Substitutions in a nanobody designed against a DUF5071 protein

The target is a DUF5071 domain-containing protein from Bacteroidota: MQPQLPKHKGDLEAIADLKNYSYEQVKPIVPELLTWLQDLNWPVAGPIALYLQSIAKHITDDIIAILRGQDEVWKYWLVLVFGTNATAPIDPKLLAEFKRIATQPTKAEIAEETQELALEVIKKTKT

The starting nanobody, numbered sequentially rather than by an antibody scheme, is: DVQLQASGGGSVQAGGSLRLSCVASQNVFNLGVMGWYRQVPGSQRERVALIFNFGTNYAGSVEGRFTISRDNAKNSIYLQMNNLKPEDSAVYYCRAGLRNSYWGQGTQVTVSS

Computed backbone of the complex, before any changes:
């Protein structure tokens, strides 16, 4: 069986079994799955976010590519989903990018309050 | 247009509790992320709690003491505030959305020692 992408923002049926797939099975579609986190009020965004959290250690480079991009709301969601609300220890490479946002934010990252989320990630990861 | 009406503020002694309410003019499920923010005069508004379809998020200073909840049938979100401290004194605002944000008017919370 192959994992499927949603056909539209409400296509919960297409992703109903997503949680049962391994990273190796979804690897080719990870960039597309991440696009569904551009707006977390979409019905499919929640289940997809929870699934991607479970494989976060495997998709660090995909996440970082978005964090270095220009869609400031998408970046905010990714810091929230994979940072402040992370369900497992954060991969050191991803944590380094959160530290960059916290300590050397762009003007847009400040204005969209993404820096504030990143600062909280840093506080939460201290022991 | 979305209108948000916050209420439930007041004065309490430290250690006390308050419950804030925010009623939206339309279905809160359709508003995406909602949340509570607070502001002390002279400071920037700060995030207190967020609620979204698959979870919540709390500022570290309130985690374990505050609980955000949603009642879609009443078009409302709530903030249960327990074990209040003087540093929780602020004007509290509810917010809907991120790309296009809607803000309620504030409700004052005052915690005396």
């Amino acid at each position: 069986m192959q994992p499927q992408l949603p056909k539209h923002k409400g296509d919960l049926e297409a992703i109903a079994d997503l949680k049962n797939y391994s990273y190796e099975q979804v690897k080719p579609i990870v960039p597309e799955l991440l696009t569904w986190l551009q707006d977390l009020n979409w019905p499919v965004a929640g289940p997809i976010a929870l699934y991607l959290q479970s494989i976060a250690k495997h998709i660090t480079d995909d996440i970082i590519a978005i964090l270095r991009g220009q869609d400031e709301v998408w970046k905010y969601w990714l810091v929230l989903v994979f940072g402040t609300n992370a369900t497992a220890p954060i991969d050191p490479k991803l944590l380094a990018e959160f530290k960059r946002i916290a300590t050397q934010p762009t003007k847009a990252e400040i204005a969209e309050e993404t820096q504030e989320l990143a600062l909280e990630v840093i506080k939460k990861t201290k022991t | 247009d979305v209108q948000l009406q916050a209420s439930g503020g007041g004065s309490v002694q430290a250690g006390g509790s308050l419950r804030l309410s925010c009623v939206a003019s339309q279905n809160v499920f359709n508003l995406g992320v909602m949340g509570w923010y607070r502001q002390v005069p002279g400071s920037q508004r700060e995030r207190v709690a967020l609620i979204f379809n698959f979870g919540t998020n709390y500022a570290g200073s309130v985690e374990g003491r505050f609980t955000i909840s949603r009642d879609n049938a009443k078009n409302s979100i709530y903030l249960q505030m327990n074990n209040l401290k003087p540093e929780d004194s602020a004007v509290y605002y509810c917010r809907a959305g991120l790309r296009n944000s809607y803000w309620g008017q504030g409700t004052q919370v005052t915690v005396s020692s």

All structures and binding effects here are computed predictions, not measurements.

Is a gain, a loss or no change predicted from substituting T to I at binder position 56 and R to F at position 99? A loss, so the starting design stays. In CDR3, R99 forms a salt bridge with target D71 and a hydrogen bond to the backbone of target Q38. Phenylalanine can make neither and lies against target V73, Y76 and W77. Position 56 in CDR2 keeps its backbone hydrogen bond to target N85. The lost polar contacts are a plausible cause, though the two substitutions are not separated.

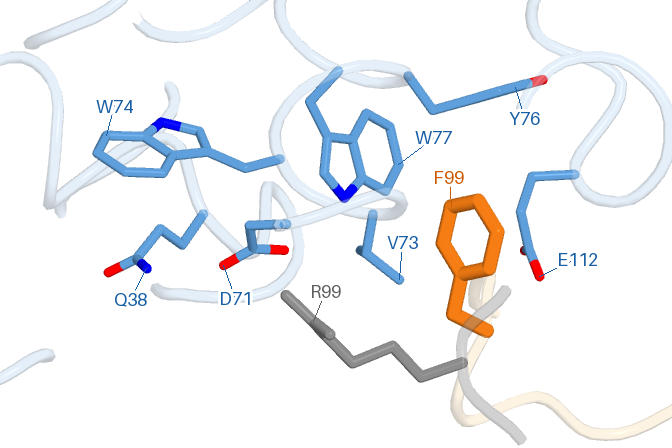
R to F at position 99 is shown near target Q38, D71, V73 and W77, with the old side chain gray, the new one orange and target residues blue. These views use one predicted model apiece and draw its polar contacts as dashes; the description keeps to bonds found in a majority of the models.

How does predicted affinity change with V to L at binder position 33? It rises, and this becomes the best design so far. Both side chains rest against target W77 from CDR1. Leucine is one carbon larger and may fit the broad tryptophan ring more closely.

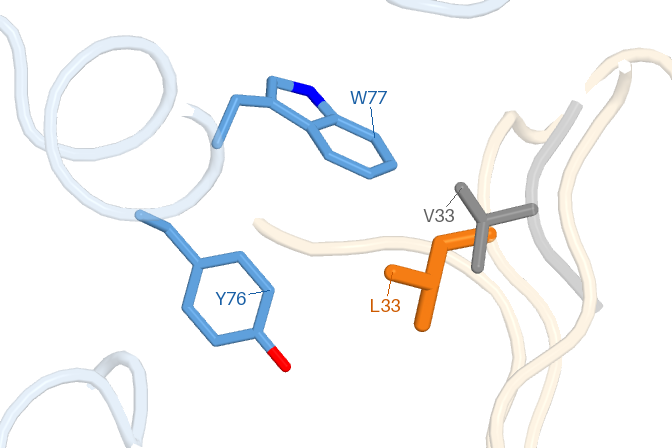
V to L at position 33 is shown beside target Y76 and W77.

After L to M at position 31 and L to A at position 98, is the nanobody predicted to bind worse than the best design so far? Yes, far worse, and the pair is set aside. Beforehand, L31 in CDR1 only grazes target N41, while L98 in CDR3 covers target V73, Y76 and W77. The variant cannot be placed reliably on the target, so there are no new contacts to explain the result.

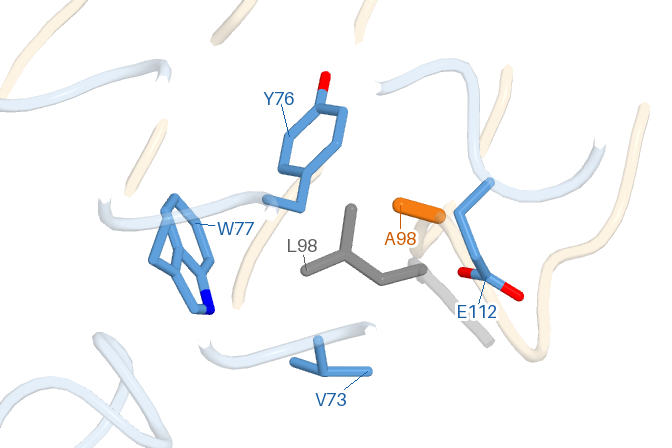
L to A at position 98 is overlaid on the earlier pose, near target V73, Y76 and W77.

Is predicted binding enhanced by F to L at binder position 29 with N to Y at position 57? No, it is greatly diminished, and neither is kept. F29 in CDR1 has only marginal contact with target N41, but N57 in CDR2 touches target L80 and hydrogen-bonds to target N85. A bulky tyrosine may not fit there, although the variant's placement is too uncertain to tell.

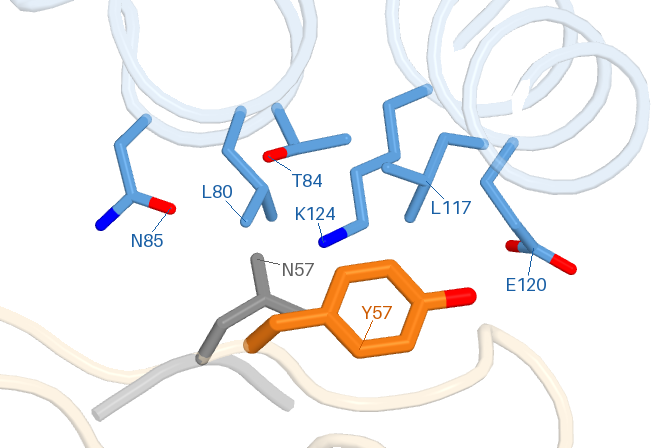
N to Y at position 57 is shown with target L80, T84 and N85.

Might L to M at position 31, N to S at position 53 and L to A at position 98 make the nanobody a weaker binder? Not weaker; it is predicted to be stronger, and all three are carried forward. The binder shifts on the target. Position 53 in CDR2 gives up a hydrogen bond to the backbone of target N41, M31 settles against that asparagine, and A98 nestles among target D39, L40, N41 and W77. Binder L33 gains contacts with target L40 and N41, and binder L50 reaches target W77. Only S53 distinguishes this variant from that of the third step, so it makes the difference in this background, perhaps by freeing the binder to sit where a small residue at 98 fits.

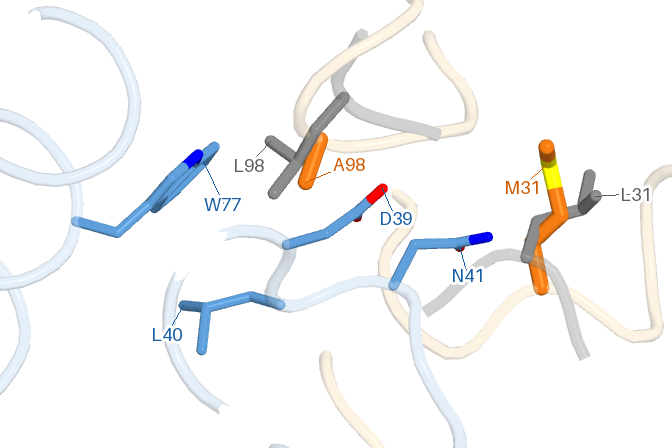
L to A at position 98 and L to M at position 31 are shown with target D39, L40, N41 and W77, the old binder overlaid on the new pose.

In which direction do L to S at binder position 50 and A to H at position 98 shift predicted affinity? Sharply downward, so both are dropped. Serine loses the hold that L50, in CDR2, has on target W77. The pose moves, and H98 leaves the target's D39 to N41 loop to lie against Y76 and W77 and hydrogen-bond with E112. Binder T56 and N57 both lose their bonds to target N85. The new polar contacts apparently do not make up for those surrendered.

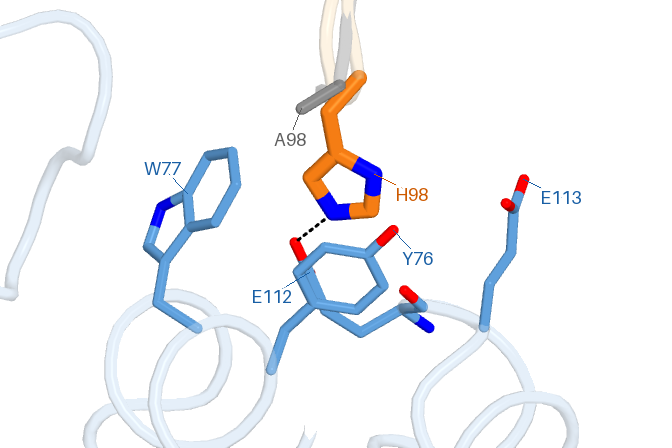
A to H at position 98 is shown with target Y76, W77 and E112, the old binder overlaid on the new pose.

Gain, loss or no change from G to S at binder position 32 and R to H at position 99? A large predicted loss, and neither stays. In CDR1, S32 still contacts target N41 but lacks glycine's backbone-to-backbone hydrogen bond with it. H99 keeps only target V73, losing Q38, D39 and the salt bridge to D71. Histidine is shorter than arginine and mostly uncharged, so it probably suits this acidic patch poorly, though either substitution could be responsible.

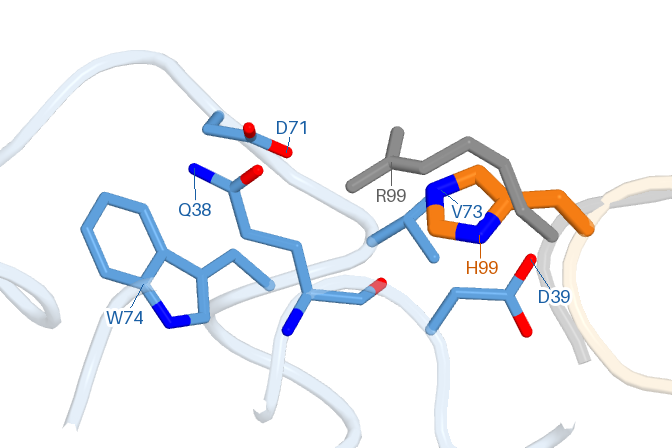
R to H at position 99 is shown with target Q38, D39, D71 and V73.

What happens to predicted affinity with F to Y at binder position 29 and F to M at position 52? It rises, and both join the best design so far. Position 29 has no consistent target contact before or after. In CDR2, M52 leans on target L80 just as phenylalanine does, while nearby binder F54 gains contacts with target L40 and V81. Flexible methionine may let that ring seat more fully, but the credit cannot be assigned to one substitution.

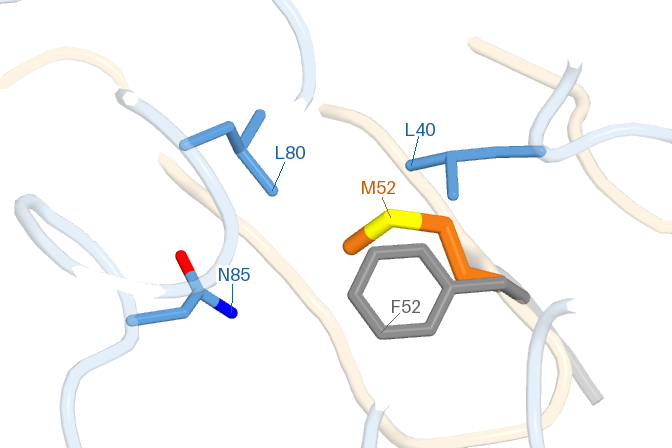
F to M at position 52 is shown with target L40, L80 and N85.

Is the nanobody expected to bind worse after L to M at position 50 than the best design so far? Yes, much worse, so leucine stays. L50 sits against target W77, and with methionine no dependable binding arrangement emerges. Being hydrophobic is evidently not enough here, and leucine's branched shape may matter.

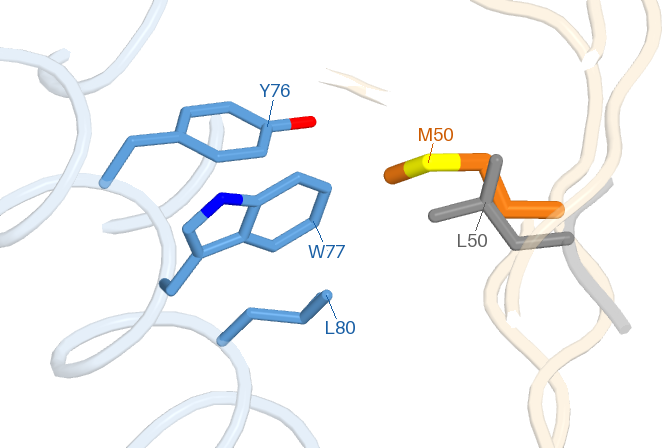
L to M at position 50 is shown with target Y76, W77 and L80.

Do F to L at binder position 54 and A to G at position 59 enhance modelled binding? No, they diminish it greatly and are discarded. In CDR2, F54 fills a nonpolar patch formed by target L40, G46, A49 and V81, whereas A59 merely brushes target E120. The variant has no trustworthy pose. Leucine may underfill the patch, and glycine may also loosen the backbone.

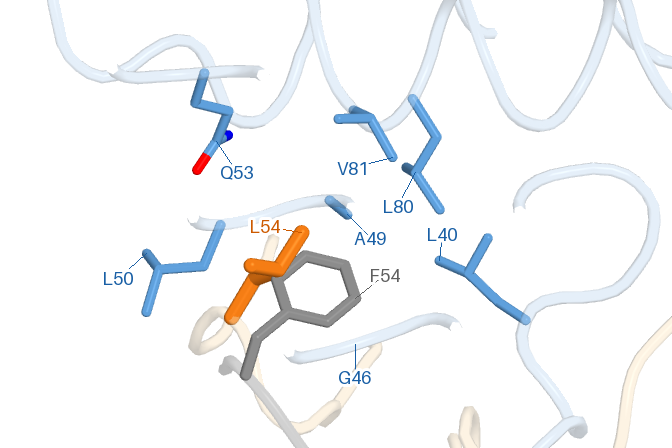
F to L at position 54 is shown with target L40, G46, A49 and V81.

Might Y to F at position 58 and R to Y at position 95 make the nanobody a weaker binder? Yes, a far weaker one by prediction, and neither is retained. Before and after, position 58 in CDR2 only skims target E120, and position 95 in CDR3 only skims target W77, so their own contacts do not explain the result. The effect may be indirect: binder L50 loses target W77, and binder A98 loses both its contact with target N41 and its backbone hydrogen bond to W77.

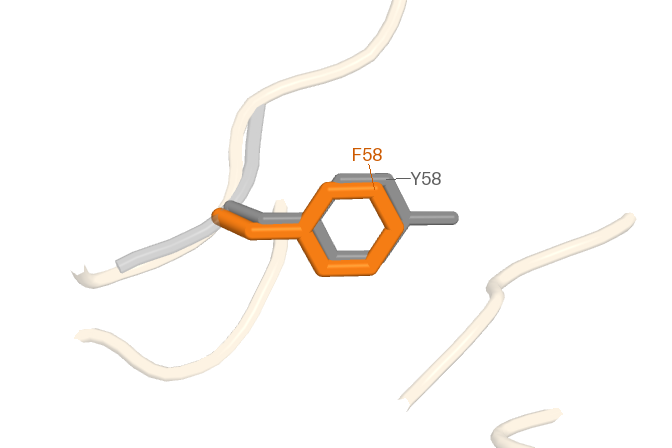
Y to F at position 58 is shown, with no target residue near enough to draw.

Which way does predicted affinity move with L to I at binder position 33, L to F at position 50 and A to Q at position 98? Steeply downward, and all three are left behind. I33 keeps target W77 but loses target L40. F50 spreads over target Y76, W77 and L80, and Q98 hydrogen-bonds to target W77 and the L40 backbone, while binder G32 loses a bond to target N41. Despite their new contacts, the larger side chains may crowd the space around W77.

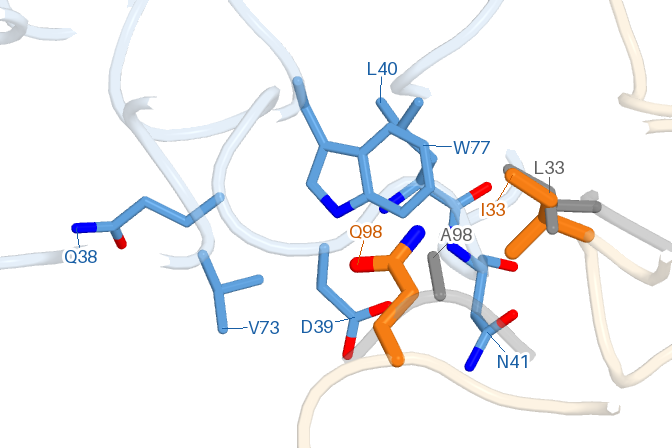
A to Q at position 98 and L to I at position 33 are shown with target D39, L40, N41 and W77.

Does N to H at binder position 57 bring a gain, a loss or no change? A large predicted loss, so asparagine remains. N57 touches target L80 and hydrogen-bonds to target T84 and N85, while the histidine variant cannot be positioned with confidence. Together with the earlier tyrosine variant, this suggests that a ring cannot stand in for the compact amide.

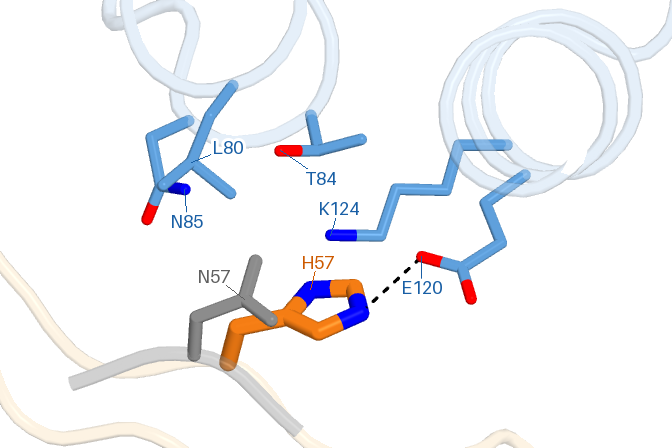
N to H at position 57 is shown with target L80, T84 and N85.

How does predicted affinity respond to T to L at binder position 56, Y to H at position 58 and G to A at position 97? It falls a long way, and none is adopted. T56 bonds to target N85 through its backbone, while Y58 and the CDR3 residue G97 lightly touch target E120 and N41, respectively. Altered loop shapes are a possible cause, but with the new pose uncertain, the contacts give no answer.

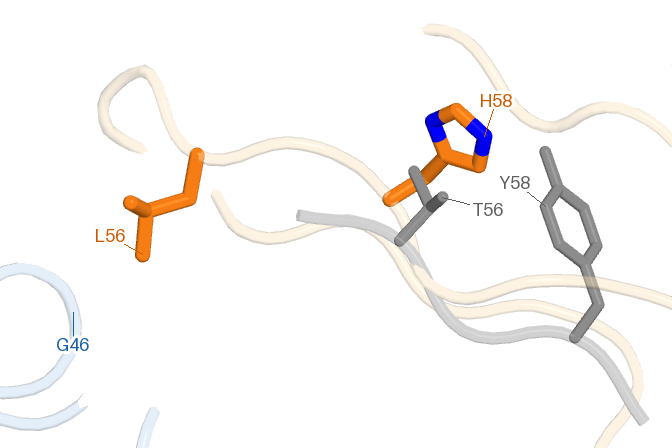
T to L at position 56 and Y to H at position 58 are overlaid on the earlier pose, near target G46.

With F to H at position 54 and R to L at position 95, is the nanobody predicted to bind worse than the best design so far? Yes, far worse, and both are rejected. No reliable complex is found. R95 has little contact with target W77 to lose, so the likelier cause is a polar histidine replacing F54 against target L40, G46, A49 and V81. Position 95 may still contribute, since the earlier variant altering it also fares badly.

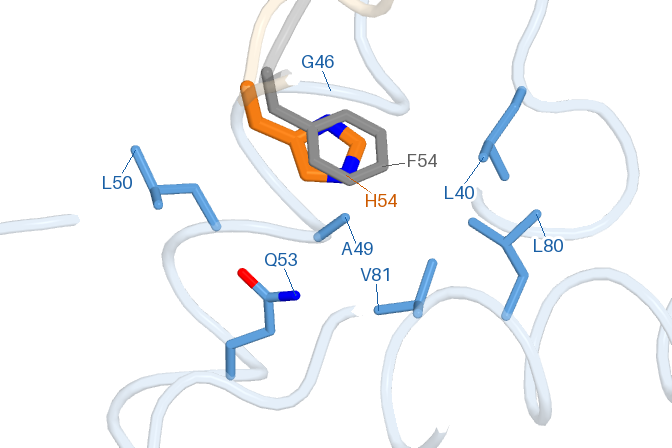
F to H at position 54 is shown with target L40, G46, A49 and V81.

Is predicted binding enhanced by F to E at binder position 54? No, it is severely diminished, and phenylalanine stays. This substitution alone leaves the binder without a convincing placement. Glutamate would remove the ring from the nonpolar patch around target L40 and V81 and bring in a charge that is costly to bury. All three replacements tried here are consistent with a need for a large nonpolar ring.

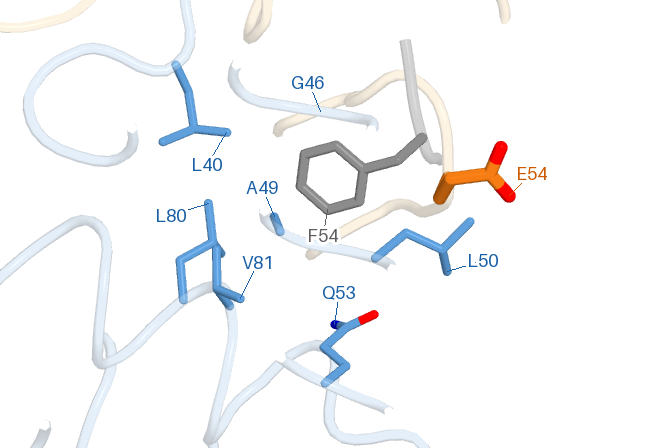
F to E at position 54 is shown with target L40, G46, A49 and V81.

Might L to K at position 33, Y to V at position 58 and R to I at position 99 weaken the nanobody's binding? Yes, it is predicted to be much weaker, and none is kept. Lysine puts a charge where L33 meets target L40 and W77, and isoleucine cannot reproduce the bonds from R99 to target Q38 and D71. Y58 has only a glancing contact with target E120. The variant's pose is unresolved, and the blame cannot be divided.

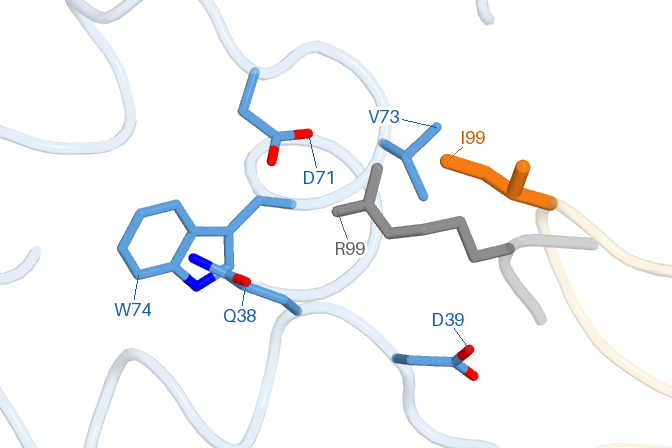
R to I at position 99 is overlaid on the earlier pose, near target Q38, D39, D71 and V73.

The best design overall carries Y29, M31, L33, M52, S53 and A98, and is predicted to bind far better than the start, in a confidently modelled complex. Its sequence is: DVQLQASGGGSVQAGGSLRLSCVASQNVYNMGLMGWYRQVPGSQRERVALIMSFGTNYAGSVEGRFTISRDNAKNSIYLQMNNLKPEDSAVYYCRAGARNSYWGQGTQVTVSS

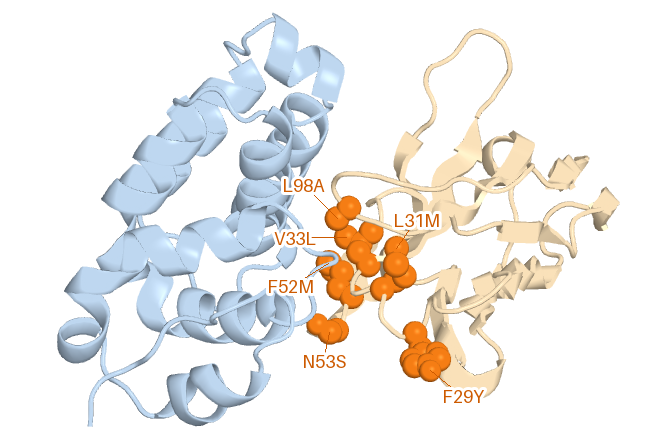
The final complex is shown with the target pale blue, the binder pale orange and the side chains that differ from the start as orange spheres.

What does this target want from a binder? The predictions favor a close nonpolar fit around target W77, supplied by leucines at binder positions 33 and 50 and, when accompanied by S53, a small alanine at 98. They also favor phenylalanine at 54 for the patch of target L40, G46, A49 and V81, with methionine at 52 against target L80.

Around that core, they favor precise polar contacts: glycine at 32 for backbone bonding to target N41, asparagine at 57 for target T84 and N85, and arginine at 99 for target D71 and Q38. The backbone at binder position 56 also bonds to N85, and framework residues Q44 and R47 reach target E113 and E120. The predictions argue against a charge at 54, a ring at 57 and even the mild change to methionine at 50. Less certainly, since these come with other substitutions, they argue against replacing R99 or enlarging A98.